Designing a nanobody against a Colwellia DUF4426 protein

The target is a DUF4426 domain-containing protein from Colwellia, or possibly one domain of it: MKYITAIVFSFLSLNVIAEDGLVTQFVITKTIKISEESETRQIYNNAVLVNFNDVHSIDFKGQYTFKITTRTDDFKKVNLLINLKDISTGKPYYVGGHAMDLTVGDSASFELNHSNTNITYSVQLDTSYGKLP

Its binding site lies across a set of beta strands, and the binder begins as this 113-residue nanobody: QVQLQESGGGLVQPGGSLRLSCAASGTDISDRAMGWYRQAPGKERELVASIFYLDFTRYAESVEGRFTISRDNVKNTLYLQMNSLKPEDTAMYYCRDKLSGSWGQGTQVTVSS

Modelled complex:
Amino acid sequence: MKYITAIVFSFLSLNVIAEDGLVTQFVITKTIKISEESETRQIYNNAVLVNFNDVHSIDFKGQYTFKITTRTDDFKKVNLLINLKDISTGKPYYVGGHAMDLTVGDSASFELNHSNTNITYSVQLDTSYGKLP
Amino acid sequence: QVQLQESGGGLVQPGGSLRLSCAASGTDISDRAMGWYRQAPGKERELVASIFYLDFTRYAESVEGRFTISRDNVKNTLYLQMNSLKPEDTAMYYCRDKLSGSWGQGTQVTVSS
């Protein structure tokens, strides 16, 4: 009996790439220093699902514009660049950016400050895989 | 030195329930990103549930509605309540501190009639 050698394309790898993205859940704490003894805090929680190796800019109406840039060779170790804009007022304000390397499933925290302001933004961030629509 | 110790695994019939515990030391788990993962033989370790800052949670699609992650900040202990267990839930279950990357040693859950 003779066998015909079939070229097998791995649909599992293609399905993983086509179906999986990066979920970035985050909490932004905006702290406004009113005086040496007084401050207010505003807390915002949301999430974004994005493609790997892409740039996404998402407006969370009346709150923030969240821009996320991902770069990865293996879909496990990812370079993330986060850029944040505060759109909660009538005048958009660029808060800042933060770059990091992490493994999907890790969490991170960082602060974004602009010099000479009384406002500090703290970001708590968690990552996971998610299915793309 | 984050140390995590899982317990509460065992043998259970399909449709049954188990509650896993993860006792933590070397860090305070309040508001910290923590997760439960599982690994079946011959499979990759996968995220089952996570709890994040301010107790926001996420679940794997396969367990949503059946499993609940929670924590007791006084006891410094993470929990996974597993209801309506299925044979495909059979795996070694691991607790993880997602900030440090530390893992527990695991506890076996076996769902079999």
């Amino acid at each position: 009996m003779k066998y015909i050698t079939a070229i097998v394309f791995s649909f599992l790898s293609l399905n993983v790439i086509a179906e999986d993205g990066l979920v970035t859940q985050f909490v932004i704490t905006k702290t406004i220093k009113i005086s040496e003894e007084s401050e207010t805090r505003q807390i915002y929680n949301n999430a974004v699902l994005v493609n790997f190796n892409d740039v996404h800019s998402i407006d969370f109406k009346g709150q923030y514009t969240f821009k996320i840039t991902t770069r990865t060779d293996d879909f496990k170790k990812v370079n993330l660049l986060i850029n944040l804009k505060d759109i909660s007022t009538g005048k958009p304000y660029y808060v800042g950016g933060h770059a990091m390397d992490l493994t999907v499933g890790d969490s991170a925290s960082f602060e974004l400050n602009h010099s000479n302001t009384n406002i500090t933004y703290s970001v708590q961030l968690d990552t996971s895989y998610g299915k793309l629509p | 030195q984050v140390q995590l110790q899982e317990s509460g695994g065992g043998l259970v019939q399909p449709g049954g329930s188990l509650r896993l515990s993860c006792a933590a030391s070397g860090t305070d788990i309040s508001d910290r990103a923590m997760g439960w993962y599982r690994q079946a033989p011959g499979k990759e370790r996968e995220l089952v549930a996570s709890i994040f800052y301010l107790d926001f949670t996420r679940y794997a699609e396969s367990v949503e509605g059946r499993f609940t992650i929670s924590r007791d900040n006084v006891k410094n202990t993470l929990y996974l309540q597993m209801n309506s267990l299925k044979p495909e839930d059979t795996a070694m279950y691991y607790c993880r501190d997602k900030l440090s990357g530390s893992w527990g040693q695991g506890t076996q859950v076996t769902v079999s009639s």

Every structure here is generated by a model, and every effect on binding is predicted from those structures, not measured. Residues are numbered sequentially along each chain, without an antibody scheme.

In the starting model, the binder's CDR2 loop covers target Q25, V27, I43 and Q124, while CDR3 reaches the acidic target residues D106 and D126. Each candidate is compared with the parent sequence, meaning the best design so far.

Binder F52, in CDR2, rests against target Q25, F26, V27, Q124, L125 and D126. If F52Y were the only difference from the parent sequence, would binding remain the same? No, it is predicted to fall sharply, and the substitution is dropped. The candidate has no reliable pose, perhaps because this closely surrounded position has no room for an added hydroxyl.

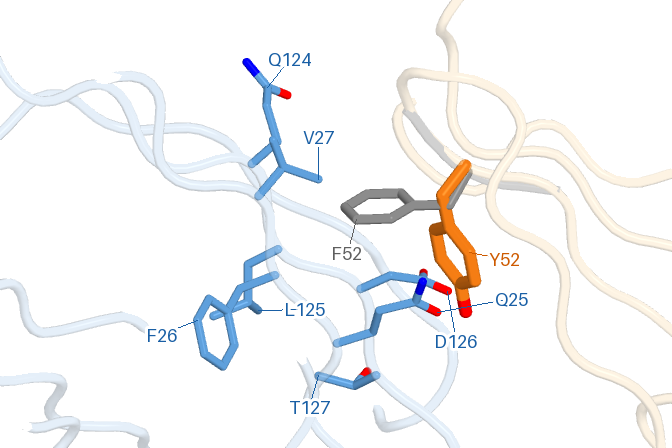
F52Y laid onto the parent pose near target Q25, V27, Q124 and D126, with the old side chain gray, the new one orange and target residues blue. These views use one predicted model apiece and draw its polar contacts as dashes; the description keeps to bonds found in a majority of the models.

Binder S50, also in CDR2, only grazes target D126. How does S50H affect the thermodynamic favourability of binding? It goes down in the prediction, so serine stays. The model cannot place this candidate with confidence, and a ring may be too bulky where a small serine fits.

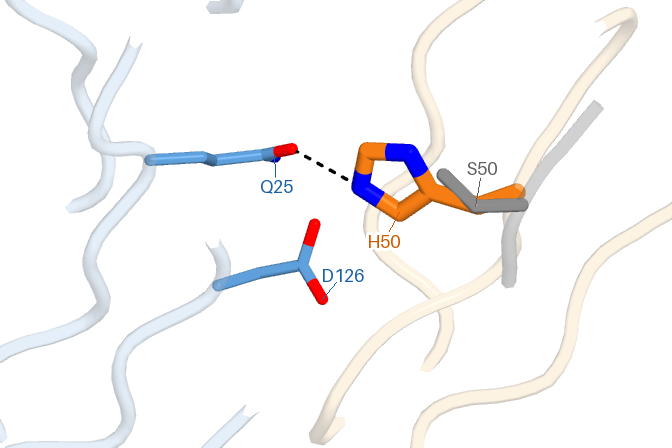
S50H beside target Q25 and D126.

Further along CDR2, binder L54 leans on target I43. How would L54M change the binder's engagement with the target? Predicted engagement is about the same, and the parent sequence keeps leucine. Methionine also lies against I43, suggesting that one greasy side chain can stand in for another here. Elsewhere, binder K98 loses its hydrogen bond to the backbone of target G105, at no evident net cost.

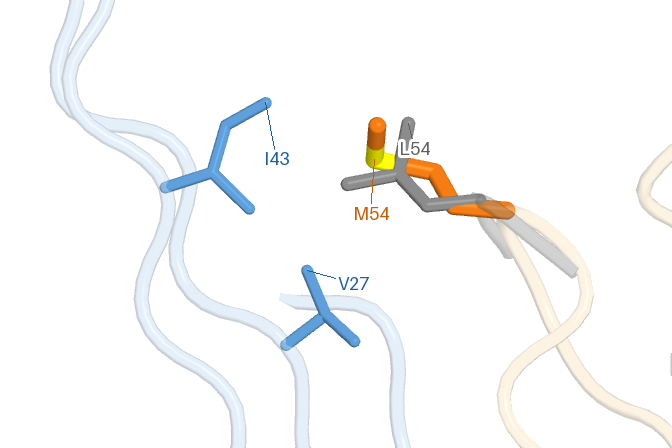
L54M with target V27 and I43.

In CDR3, binder R96 forms a salt bridge with target D106. Does R96L leave binding intact? No, it severely impairs predicted binding and is discarded. No dependable pose emerges. Leucine cannot pair with a carboxylate, so the missing positive charge is a likely cause.

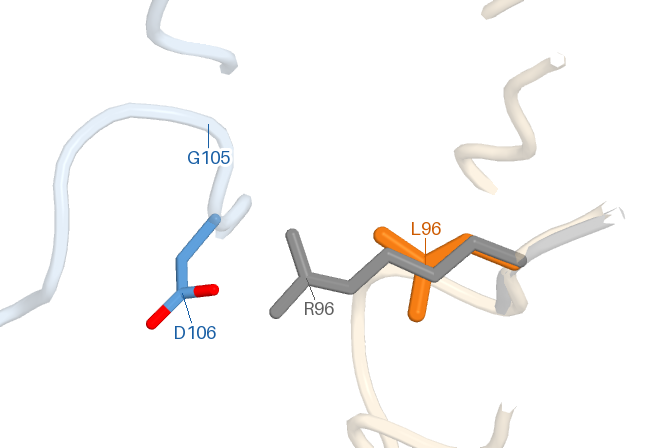
R96L overlaid on the parent pose by target G105 and D106.

Consider again binder S50, at the edge of contact with target D126. With S50E as the sole change, would binding stay the same? No, the model predicts a steep decrease, and serine is retained. The pose is uncertain, but glutamate would probably bring a negative charge close to D126. Together with the histidine result, this suggests limited space, with repulsion as a further penalty.

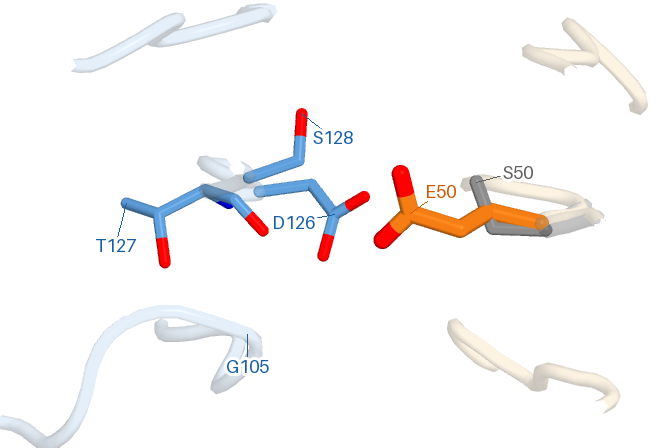
S50E laid onto the parent pose near target D126, T127 and S128.

Binder F52 spreads its ring over the target strands carrying V27 and Q124. What does F52N do to the favourability of binding? Computed favourability drops a long way, leaving the parent sequence as it is. The candidate finds no convincing placement. A small, polar asparagine probably cannot replace the ring's nonpolar packing.

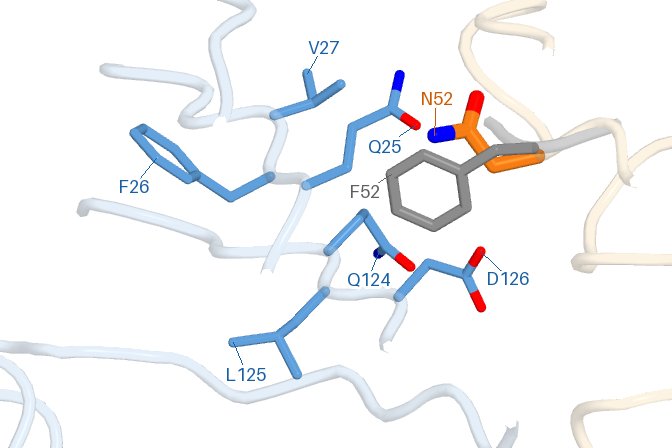
F52N on the parent pose, among target Q25, V27, Q124 and D126.

Next door, binder Y53 lies against target V27 and Q124. How would Y53T alter engagement? It greatly weakens modelled engagement and is not kept. There is no trustworthy pose to inspect, though threonine may be too short or too polar to cover this surface.

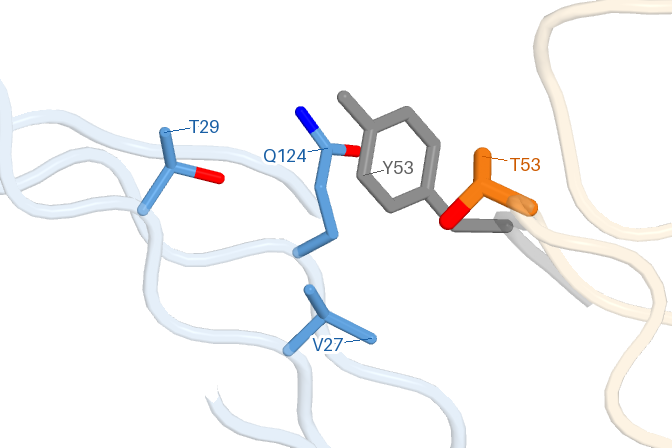
Y53T superimposed on the parent pose with target V27, T29 and Q124.

Binder F56, in CDR2, touches target V27 and N45. Does binding survive F56Y intact? No, it is predicted to suffer badly, so phenylalanine remains. The model settles on no clear arrangement. Since tyrosine adds only a hydroxyl, that group may be crowded, or buried without a hydrogen-bond partner.

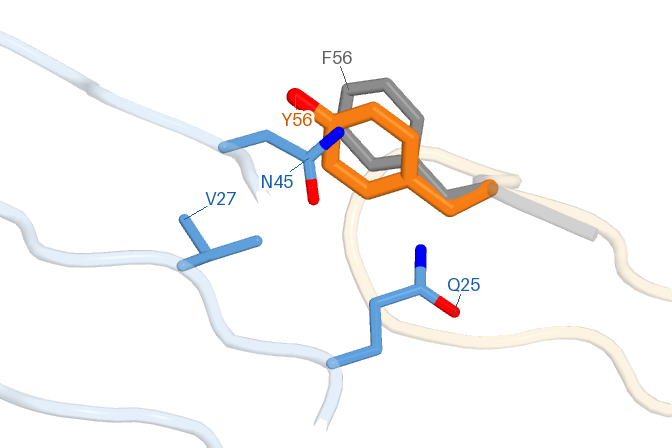
F56Y placed on the parent pose near target Q25, V27 and N45.

Binder F52 and Y53 both contact target V27 and Q124. If F52L/Y53I were all that separated a candidate from the parent sequence, would binding be unchanged? No, it is predicted to increase, and this candidate becomes the parent sequence.

L52 keeps target Q25, V27, Q124 and D126 but lets go of F26 and L125. I53 still covers V27 and Q124, and its backbone now hydrogen-bonds to Q124, as does the backbone of binder D31 in CDR1. Binder F56 also reaches target I43. Smaller hydrophobic side chains may let the loops seat more closely, although neither substitution can be credited separately.

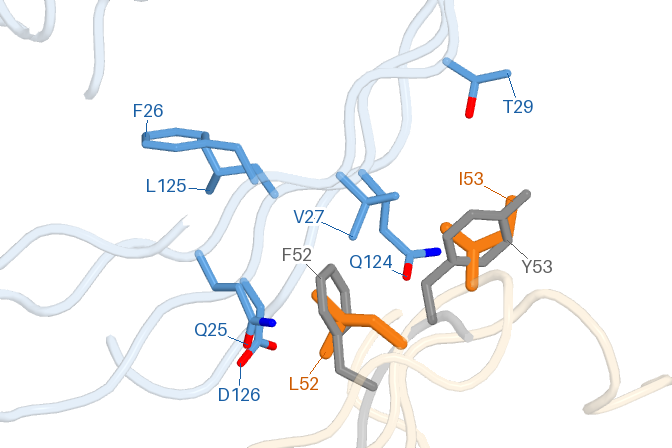
F52L/Y53I with target Q25, V27, Q124 and D126.

Binder R96 supplies the CDR3 salt bridge to target D106. How is the thermodynamic favourability of binding affected by R96K? It rises greatly in the prediction, and the substitution is carried forward. Lysine preserves the salt bridge and adds a hydrogen bond to the backbone of target G105, while binder K98 now presses against D106. Given the leucine result, positive charge appears important, and lysine's compact tip seems to fit better than arginine's broad one.

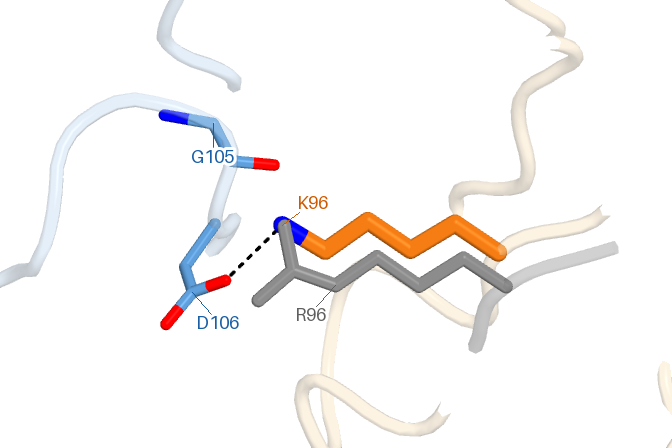
R96K beside target G105 and D106.

Binder L54 still sits against target I43. What would L54H do to engagement with the target? It strengthens predicted engagement and joins the parent sequence. Histidine keeps the I43 contact and hydrogen-bonds to target T29, while binder L99 gains contact with target A108. The likely advantage is a ring that both packs and offers a polar partner, where leucine and methionine only pack.

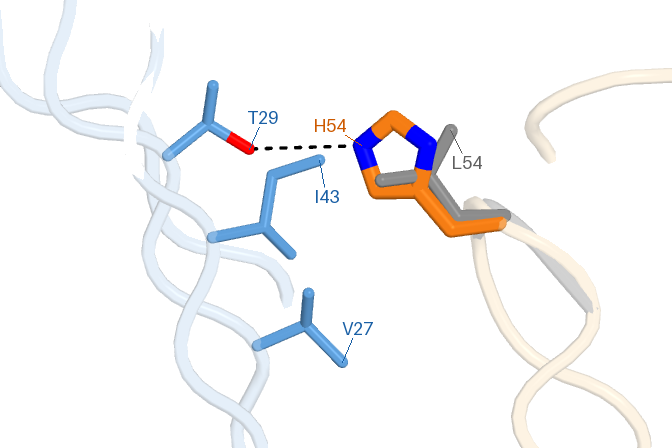
L54H with target V27, T29 and I43.

Binder L52 nestles among target Q25, V27, Q124 and D126. In CDR3, binder L99 touches target A108 and hydrogen-bonds through its backbone to S107. Does L52Y/L99I leave binding intact? No, predicted binding is far poorer, and both leucines stay. No reliable pose is found. Tyrosine is suspect because of its earlier result at position 52, but the branching of isoleucine could also disturb CDR3, and this pair cannot separate the effects.

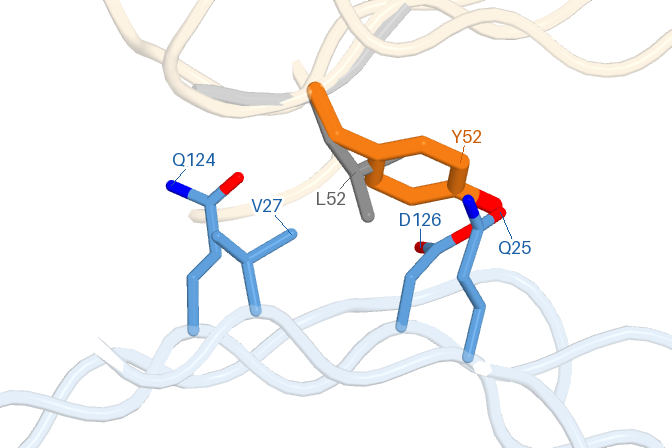
L52Y laid onto the parent pose among target Q25, V27, Q124 and D126.

Binder T57, in CDR2, just brushes target Q25. Would binding hold steady if T57G were the only change? No, it is expected to decrease, so threonine is kept. Glycine makes no consistent target contact. Losing so faint a touch hardly explains the result, and a more flexible loop may be responsible.

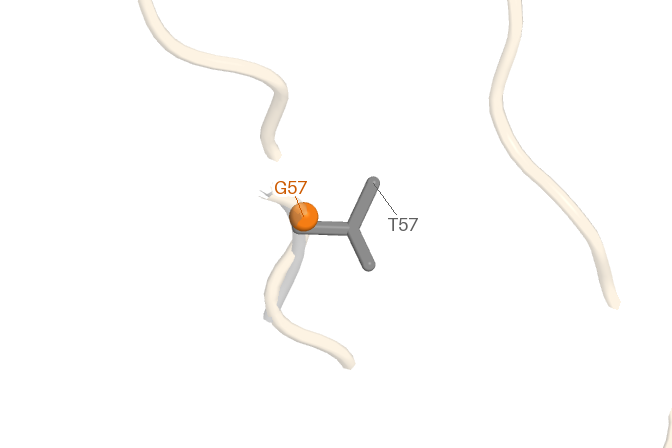
T57G, with no target residue near enough to draw.

The neighbouring binder R58 lies against target Q25. How does the favourability of binding respond to R58G? It falls steeply in the model, and the candidate is set aside. The binder shifts, leaving G58 in faint contact with target T5, and binder K96 and K98 lose their hydrogen bonds to the backbone of target G105. The long arginine may brace an orientation on which CDR3 also depends.

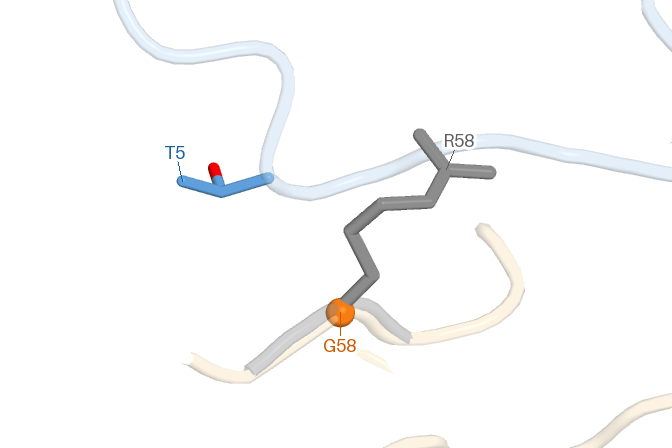
R58G near target T5, with the old binder laid onto the new pose.

In CDR1, binder R32 makes only glancing contact with target Q124. How would R32T change engagement? It weakens predicted engagement, so arginine stays. Threonine touches Q124 just as lightly. Binder L99 gains packing against target S107, but hydrogen bonds are lost from the backbone of binder D31 to Q124 and from the backbones of binder K98 and L99 to S107. R32 may therefore act indirectly, by supporting the shape of the loops.

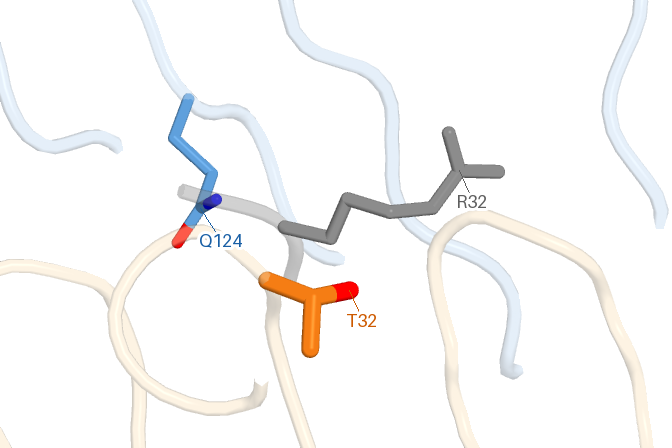
R32T beside target Q124.

The best design overall carries F52L/Y53I/L54H/R96K, has a confidently modelled interface, and is predicted to bind far better than the start: QVQLQESGGGLVQPGGSLRLSCAASGTDISDRAMGWYRQAPGKERELVASILIHDFTRYAESVEGRFTISRDNVKNTLYLQMNSLKPEDTAMYYCKDKLSGSWGQGTQVTVSS

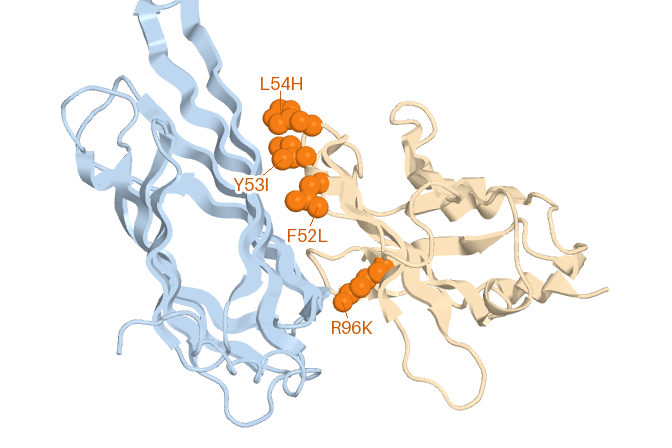
The whole final complex, with the target pale blue, the binder pale orange and the side chains that differ from the start as orange spheres.

Against this target, the predictions favour a largely hydrophobic CDR2 over target V27, I43 and Q124. That means leucine and isoleucine together at binder positions 52 and 53, phenylalanine at 56, and a histidine at 54 that also hydrogen-bonds to target T29. In CDR3 they favour lysines at 96 and 98, paired with target D106 and D126 respectively. Hydrogen bonds from the binder's backbone to target Q124 and S107 complete the interface, along with binder L99 against target A108.

The predictions also favour keeping binder R32, T57 and R58, despite their modest contacts. They argue against tyrosine at 52 or 56, small polar residues at 52 or 53, bulky or acidic residues at 50, an uncharged replacement at 96, and glycine at 57 or 58.